User: The site I'm studying includes the N-terminal methionine of a DUF3842 family protein from Sporomusa. The binder is a nanobody, numbered sequentially rather than by an antibody scheme.

Target: MYIAVIDGQGGGIGRVIIDRVRNEFRNSVEILAIGTNSQATSVMLRAGANEGATGENAVICNIDEVDLILGPLSIILPNSMKGELTAKMAKRVVTCKARKILLPIHRNNIDLIGIQSEPLPHMVEELVIQMKHYIQSGRRE

Starting nanobody: EVQLVESGGGVVQPGGSLRLSCVASRIISPTRPMAWYRQTPGNQRDWLATITSSWGALYADSVKGRFTVSRDNAKNTVYLQMNSLRPEDTALYYCRDVRDDYWGQGTLVTVSS

Backbone model:
């Protein structure tokens, strides 16, 4: 299973995701870390990604090859992460065939109804549960 | 669109072995997650195993140690090796493309004395 983890700024969300996913799945998954900047990519590589790439063209060239996309909700929001996540990146992520499992973390002017605020580690545990459902279930409910 | 065709089912005695095959109609990426399920009449499909890469697979606890999933990428084929078969393994066995949610028609395995 080929997974893209997309993050920006300091790479902190991507780091926690990759650390937890690697601990759960070990070598049964391949992780491509895509940073919106080189620091985020490096942080995610150190967390246990197999490969890393940086920037808009890294998203464009790779997003159709992955099965699953993980990251904060901001990766589908145009001009998020202080403009480092371009409108083109957001469009490609939201429209590609890969399954998206995104944490409801963003700094945009958006209110999400039905969402409760939770600590990052708790949200990442739920993300792993949803990944297992993706792998094991005959359908997504 | 991908077509999946399972084969290798049949009748076997308890303690016996079978190898199921799932042939895809086009080339599948070596990292594409492919899975095996089984179903008995009146029940939901049970997940058995998923091959996630050339290096890894995941198994349900009920089949761990008895079943092994593998793939031959040159033949576009995924295998399920079933050892130490029991009467409760009698079911219709399905192959699935996990990403695109394509299913085969199934192959029947009957374990009886």
């Amino acid at each position: 299973m080929y997974i893209a983890v997309i993050d920006g700024q300091g790479g902190g969300i991507g780091r926690v995701i990759i650390d937890r996913v690697r601990n759960e799945f070990r070598n049964s998954v391949e992780i491509l870390a895509i940073g919106t900047n080189s620091q985020a990519t490096s942080v995610m590589l150190r967390a246990g990604a197999n490969e890393g790439a940086t920037g808009e063209n890294a998203v464009i060239c790779n997003i159709d090859e992955v099965d699953l996309i993980l990251g904060p909700l901001s990766i589908i929001l145009p001009n998020s992460m202080k403009g480092e996540l371009t409108a083109k990146m957001a469009k490609r992520v939201v429209t590609c065939k890969a399954r998206k499992i995104l944490l409801p973390i963003h700094r945009n002017n958006i209110d999400l109804i039905g969402i409760q605020s939770e600590p990052l580690p708790h949200m990442v545990e739920e993300l792993v549960i949803q990944m297992k459902h993706y792998i094991q279930s005959g359908r997504r409910e | 669109e991908v077509q999946l065709v399972e084969s290798g089912g049949g009748v076997v005695q308890p303690g016996g072995s079978l190898r199921l095959s799932c042939v895809a109609s086009r080339i599948i990426s070596p990292t594409r997650p492919m899975a095996w399920y089984r179903q008995t009449p009146g029940n939901q499909r049970d997940w058995l195993a998923t091959i996630t890469s050339s290096w890894g697979a995941l198994y349900a606890d009920s089949v761990k140690g008895r079943f092994t999933v593998s793939r031959d990428n040159a033949k576009n084929t995924v295998y399920l090796q079933m050892n130490s078969l029991r009467p409760e393994d009698t079911a219709l066995y399905y192959c699935r493309d996990v990403r695109d949610d394509y299913w085969g028609q199934g192959t029947l395995v009957t374990v009886s004395s």

Advisor: All structures and binding changes here are a model's predictions, not observations. Initially, CDR1 and CDR2 both pair with the backbone of that methionine, target M1, while framework and CDR3 residues meet target Y134 through G138.

User: Binder T52, in CDR2, lies against target M1 and hydrogen-bonds to the backbones of M1 and S28. Should I expect T52→L to boost binding?

Advisor: Yes, a large boost is predicted. Leucine gives up the S28 bond but keeps the backbone pairing with M1 and nestles against target F25, S28 and I135. It probably fills a greasy hollow that threonine cannot. This design becomes the current lead.

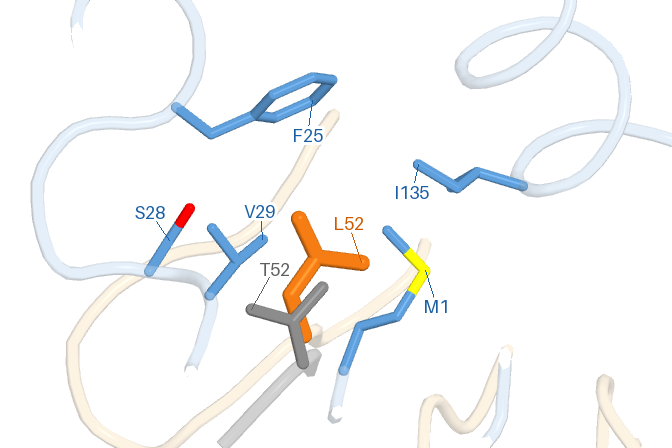
T52→L beside target M1, F25, S28 and I135, with the old side chain gray, the new one orange and target residues blue. Dashes in these pictures mark polar contacts in a single prediction; the text follows the consensus of the predictions, so the two can differ.

User: Besides L52, the binder has CDR1's P33 against target M1 and D67, and CDR3's V98 against Y134. Determine whether binding rises after P33→K/L52→I/V98→D.

Advisor: No, predicted binding falls sharply, and no reliable pose emerges. Two new charges at close contacts may be costly, but the blame cannot be divided.

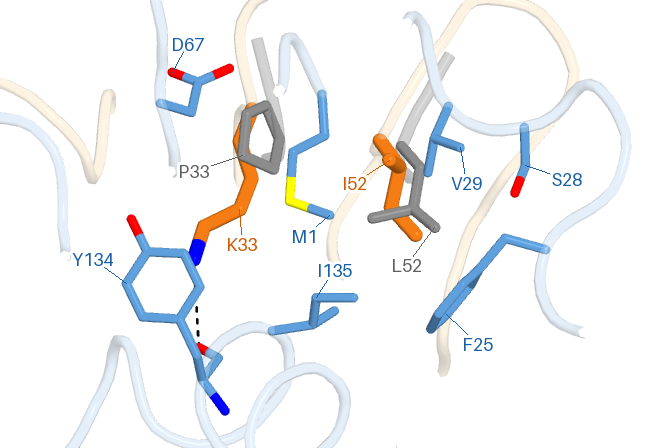
L52→I and P33→K near target M1, F25, D67 and I135.

User: CDR2's W55 only grazes target N27. If W55→F were adopted, would it be worth keeping?

Advisor: Not especially; predicted binding barely changes. Phenylalanine settles against N27, but this peripheral contact seems to matter little. The lead keeps tryptophan.

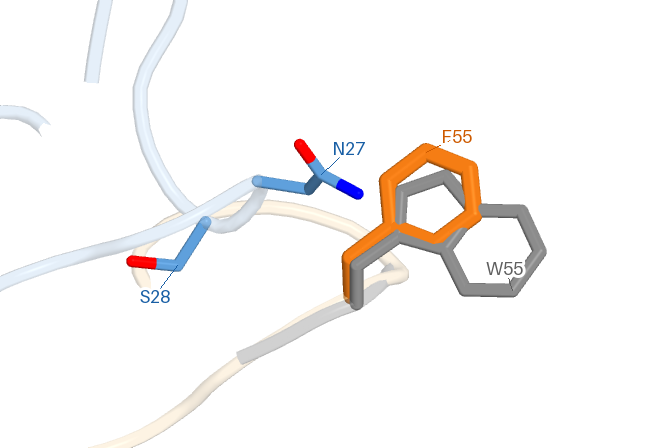
W55→F beside target N27 and S28.

User: Statement: P33→N alone, replacing the proline against target M1 and D67, would impair recognition. True?

Advisor: True, recognition is predicted to suffer badly. Asparagine keeps M1 but loses D67, and new CDR3 contacts with target A98 and R139 do not compensate. Proline's rigid ring may hold CDR1 in shape.

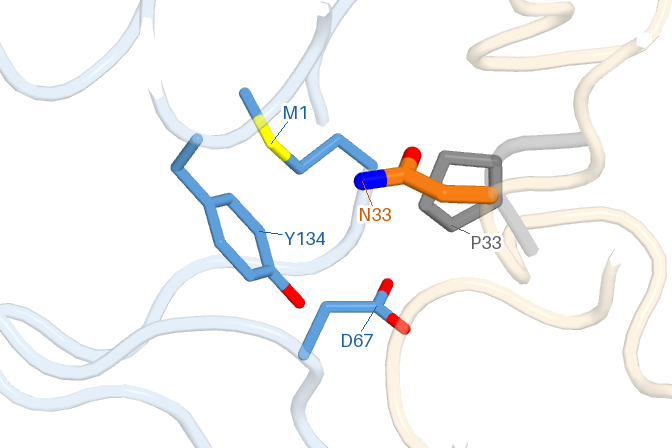
P33→N among target M1, D67 and Y134.

User: Binder L52 touches target F25, S28 and I135. Should I expect L52→I alone to boost binding?

Advisor: No, expect a decline. Isoleucine reaches the same residues, and binder T31 even gains contact with target M1, so the contacts don't explain it. Branching next to the backbone may fit this hollow less well.

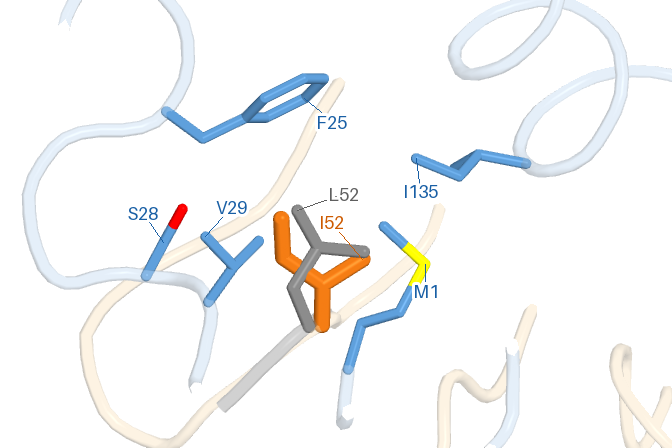
L52→I amid target M1, F25, S28 and I135.

User: CDR1's R32 forms a salt bridge with target D67, and P33 touches M1 and D67. Determine whether binding rises after R32→T/P33→G.

Advisor: No, it falls steeply in the prediction. Threonine only brushes M1 and D67, glycine's backbone bonds to D67, and binder T31 picks up target Y2 and E30. The lost bridge, a looser loop or both could be responsible.

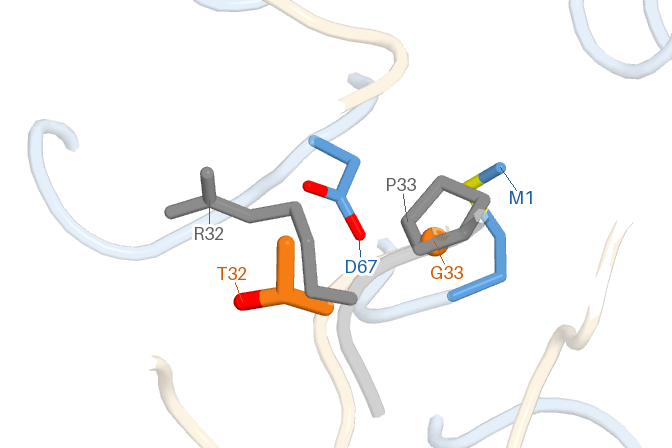
P33→G and R32→T beside target M1 and D67.

User: CDR1's T31 only pairs backbones with target M1. If T31→I were adopted, would it be worth keeping?

Advisor: Yes, predicted binding improves, making this the current lead. Isoleucine keeps the pairing and covers target Y2 and E30, probably burying more strand surface. The salt bridge to target D67 passes from binder R32 to R99.

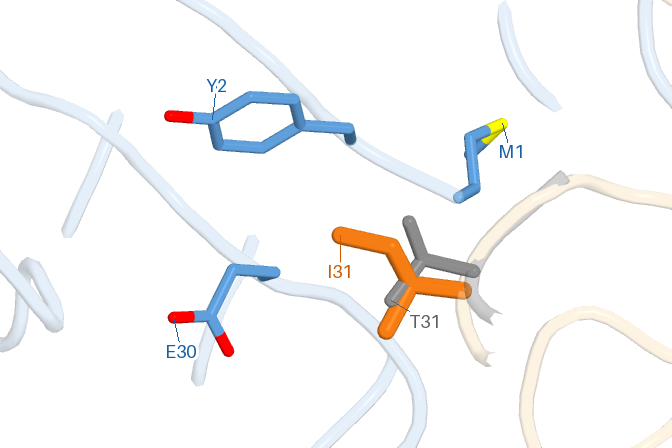
T31→I beside target M1, Y2 and E30.

User: CDR2's G56 sits just within reach of target S28. Statement: G56→S would impair recognition. True?

Advisor: True, a severe loss is predicted. Serine presses on S28, while binder S53 loses its bond to that residue, L52 loses side-chain contact with target M1, and R99 loses its bridge. Even a small side chain may displace the loop.

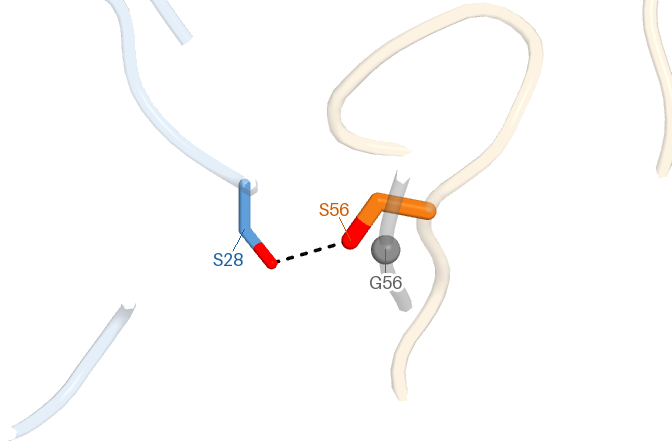
G56→S beside target S28.

User: Binder I31 covers target Y2 and E30, and L52 touches M1, F25, S28 and I135. Should I expect I31→N/L52→F to boost binding?

Advisor: No, expect a large decline. Asparagine leaves Y2 and E30 for M1. Phenylalanine adds target V29, but binder P33 loses D67, and Y37 loses S137 and G138. The ring may be oversized, though the polar residue at 31 could equally be responsible.

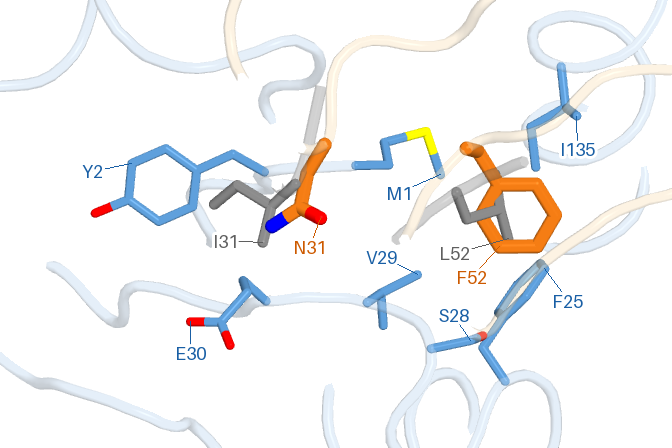
L52→F and I31→N near target M1, Y2, F25, V29 and E30.

User: Back to binder G56, at the fringe of target S28. Determine whether binding rises after G56→N.

Advisor: No, computed binding falls sharply. Asparagine meets S28, binder S53 again loses its bond, and L52 slips from target M1 and F25. The turn probably needs glycine's small size or backbone freedom.

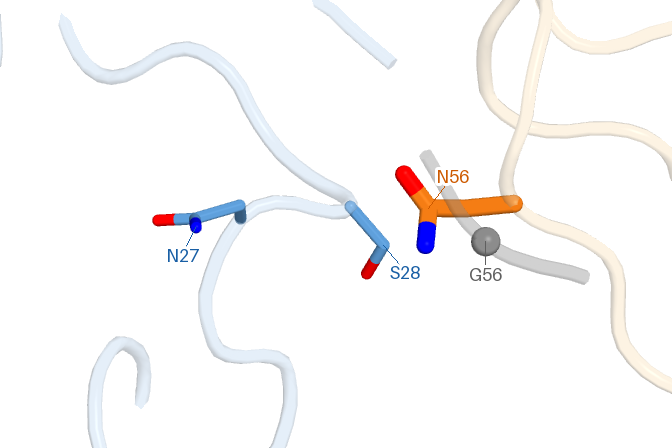
G56→N beside target N27 and S28.

User: CDR2's S53 hydrogen-bonds to the backbone of target S28. If S53→P were adopted, would it be worth keeping?

Advisor: No, predicted binding declines heavily, with no trustworthy pose. Proline cannot donate a hydrogen bond and may also distort the loop.

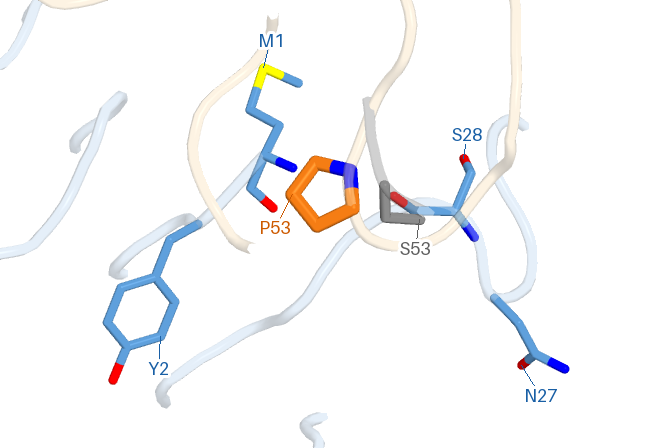
S53→P, laid onto the earlier design's pose, near target M1, N27 and S28.

User: CDR3's R99 forms a salt bridge with target D67 and bonds to the backbone of E65. Statement: R99→Y would impair recognition. True?

Advisor: True, and the predicted loss is large. Tyrosine lies against target D67, K97 and A98, and its backbone bonds to R139. Binder R32 resumes the bridge, while Y37 loses target G138. The bulky ring may sit awkwardly here.

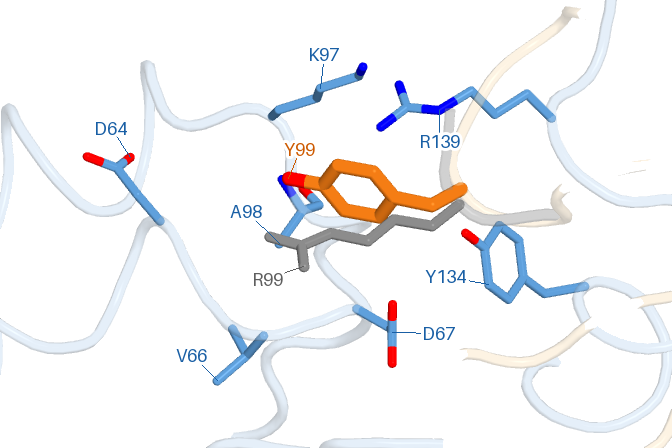
R99→Y among target D67, K97, A98 and R139.

User: In the current lead, which carries I31, P33 touches target D67. Should I expect P33→N to boost binding here?

Advisor: No, again expect a steep decline. Asparagine hydrogen-bonds to target M1 and D67, but binder I31 loses its hold on M1, Y2 and E30. This fits the idea that proline positions the loop.

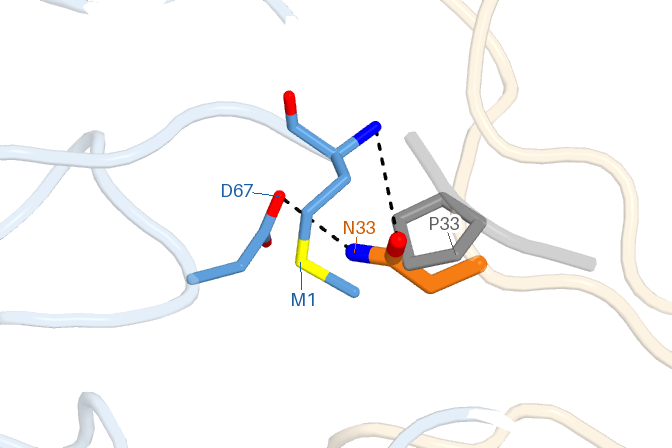
P33→N beside target M1 and D67.

User: Binder P33 and R99 both contact target D67, and R99 also holds E65. Determine whether binding rises after P33→R/R99→K.

Advisor: No, the prediction drops sharply and gives no dependable pose. Positive charge near an aspartate is apparently not enough. Losing proline is a plausible cause, though lysine's effect isn't isolated.

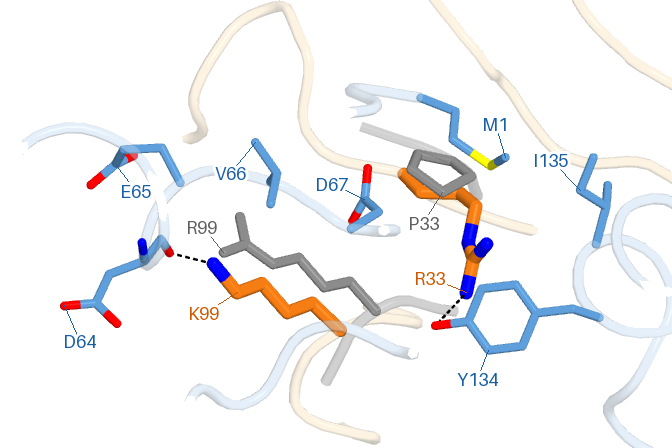
R99→K and P33→R near target M1, E65 and D67.

User: CDR1's M34 has no lasting target contact, while R99 holds target E65 and D67. If M34→I/R99→G were adopted, would it be worth keeping?

Advisor: Yes, predicted binding improves, giving a new lead. I34 stays off the target, and G99 only skims target K97, Y134 and R139. Binder R96 and V98 now bond to R139's backbone and D101 meets target E141, although Y37 loses S137 and G138. Glycine may let CDR3 settle along the target's tail, but I34 could contribute from within.

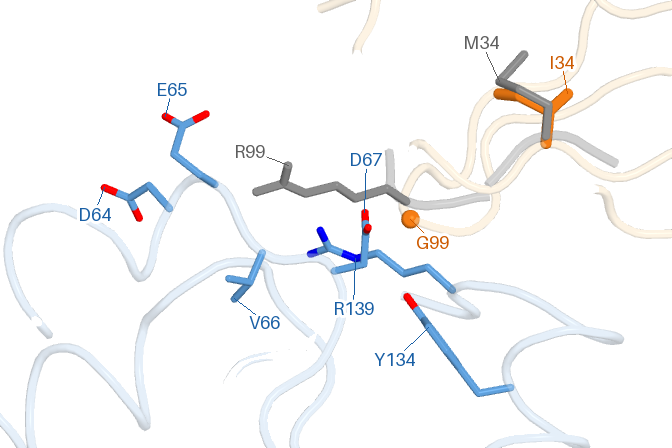
R99→G and M34→I, with target D67, Y134 and R139.

User: Binder I28, in CDR1, makes no stable contact, W55 grazes target N27 and S28, and CDR3's D101 sits against the like-charged target E141. Statement: I28→L/W55→T/D101→L would impair recognition. True?

Advisor: Not true; recognition is predicted to improve, and all three mutations stay. L28 remains off the target, T55 brushes N27, and L101 lies along target R139, R140 and E141. Replacing charge repulsion with nonpolar contact is a likely reason, though no mutation is isolated.

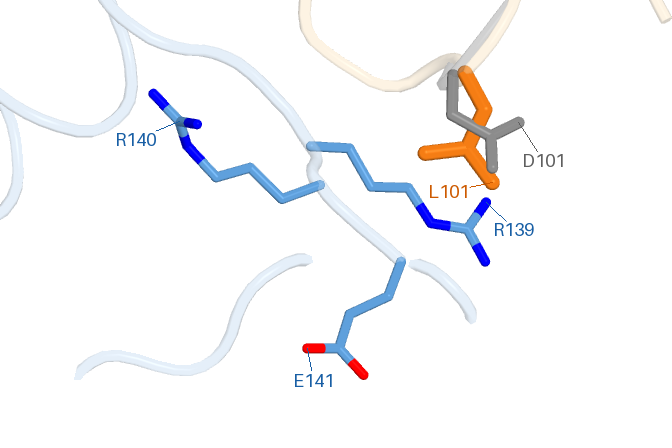
D101→L beside target R139, R140 and E141.

User: Which design is best overall, and what does this target want?

Advisor: That last design, carrying I28→L/T31→I/M34→I/T52→L/W55→T/R99→G/D101→L. It is predicted to bind far better than the start, with a confidently modelled interface.

Final nanobody: EVQLVESGGGVVQPGGSLRLSCVASRILSPIRPIAWYRQTPGNQRDWLATILSSTGALYADSVKGRFTVSRDNAKNTVYLQMNSLRPEDTALYYCRDVGDLYWGQGTLVTVSS

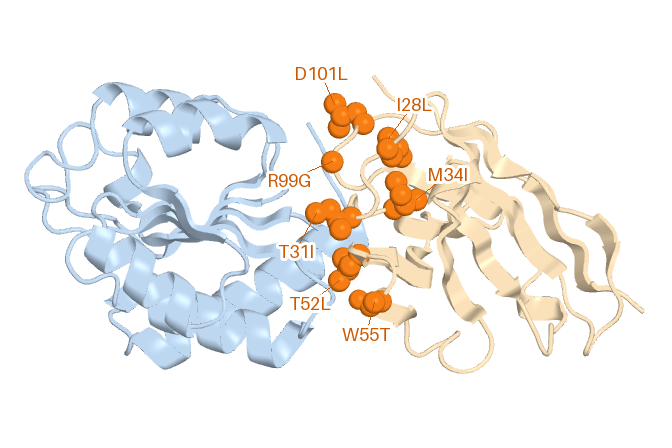
The whole final complex, with the target pale blue, the binder pale orange and side chains that differ from the start as orange spheres.

The predictions favor clasping target M1 between the backbones of binder positions 31 and 52, with nonpolar side chains on both: isoleucine at 31 over target Y2 and E30, and leucine at 52 toward I135. They favor keeping binder P33, G56 and the S53 hydrogen bond to target S28, while position 55 appears tolerant.

Binder Y37, W47, T50 and L58 hold target I135 and Q136, and R96 and V98 bond to the backbone of the tail beyond. There the predictions favor glycine at 99 and leucine at 101, each seen only alongside other mutations, and a salt bridge to target D67 seems dispensable. They disfavor replacing P33 or G56, isoleucine at 52, proline at 53, tyrosine at 99 and, more tentatively, an acidic side chain beside target E141.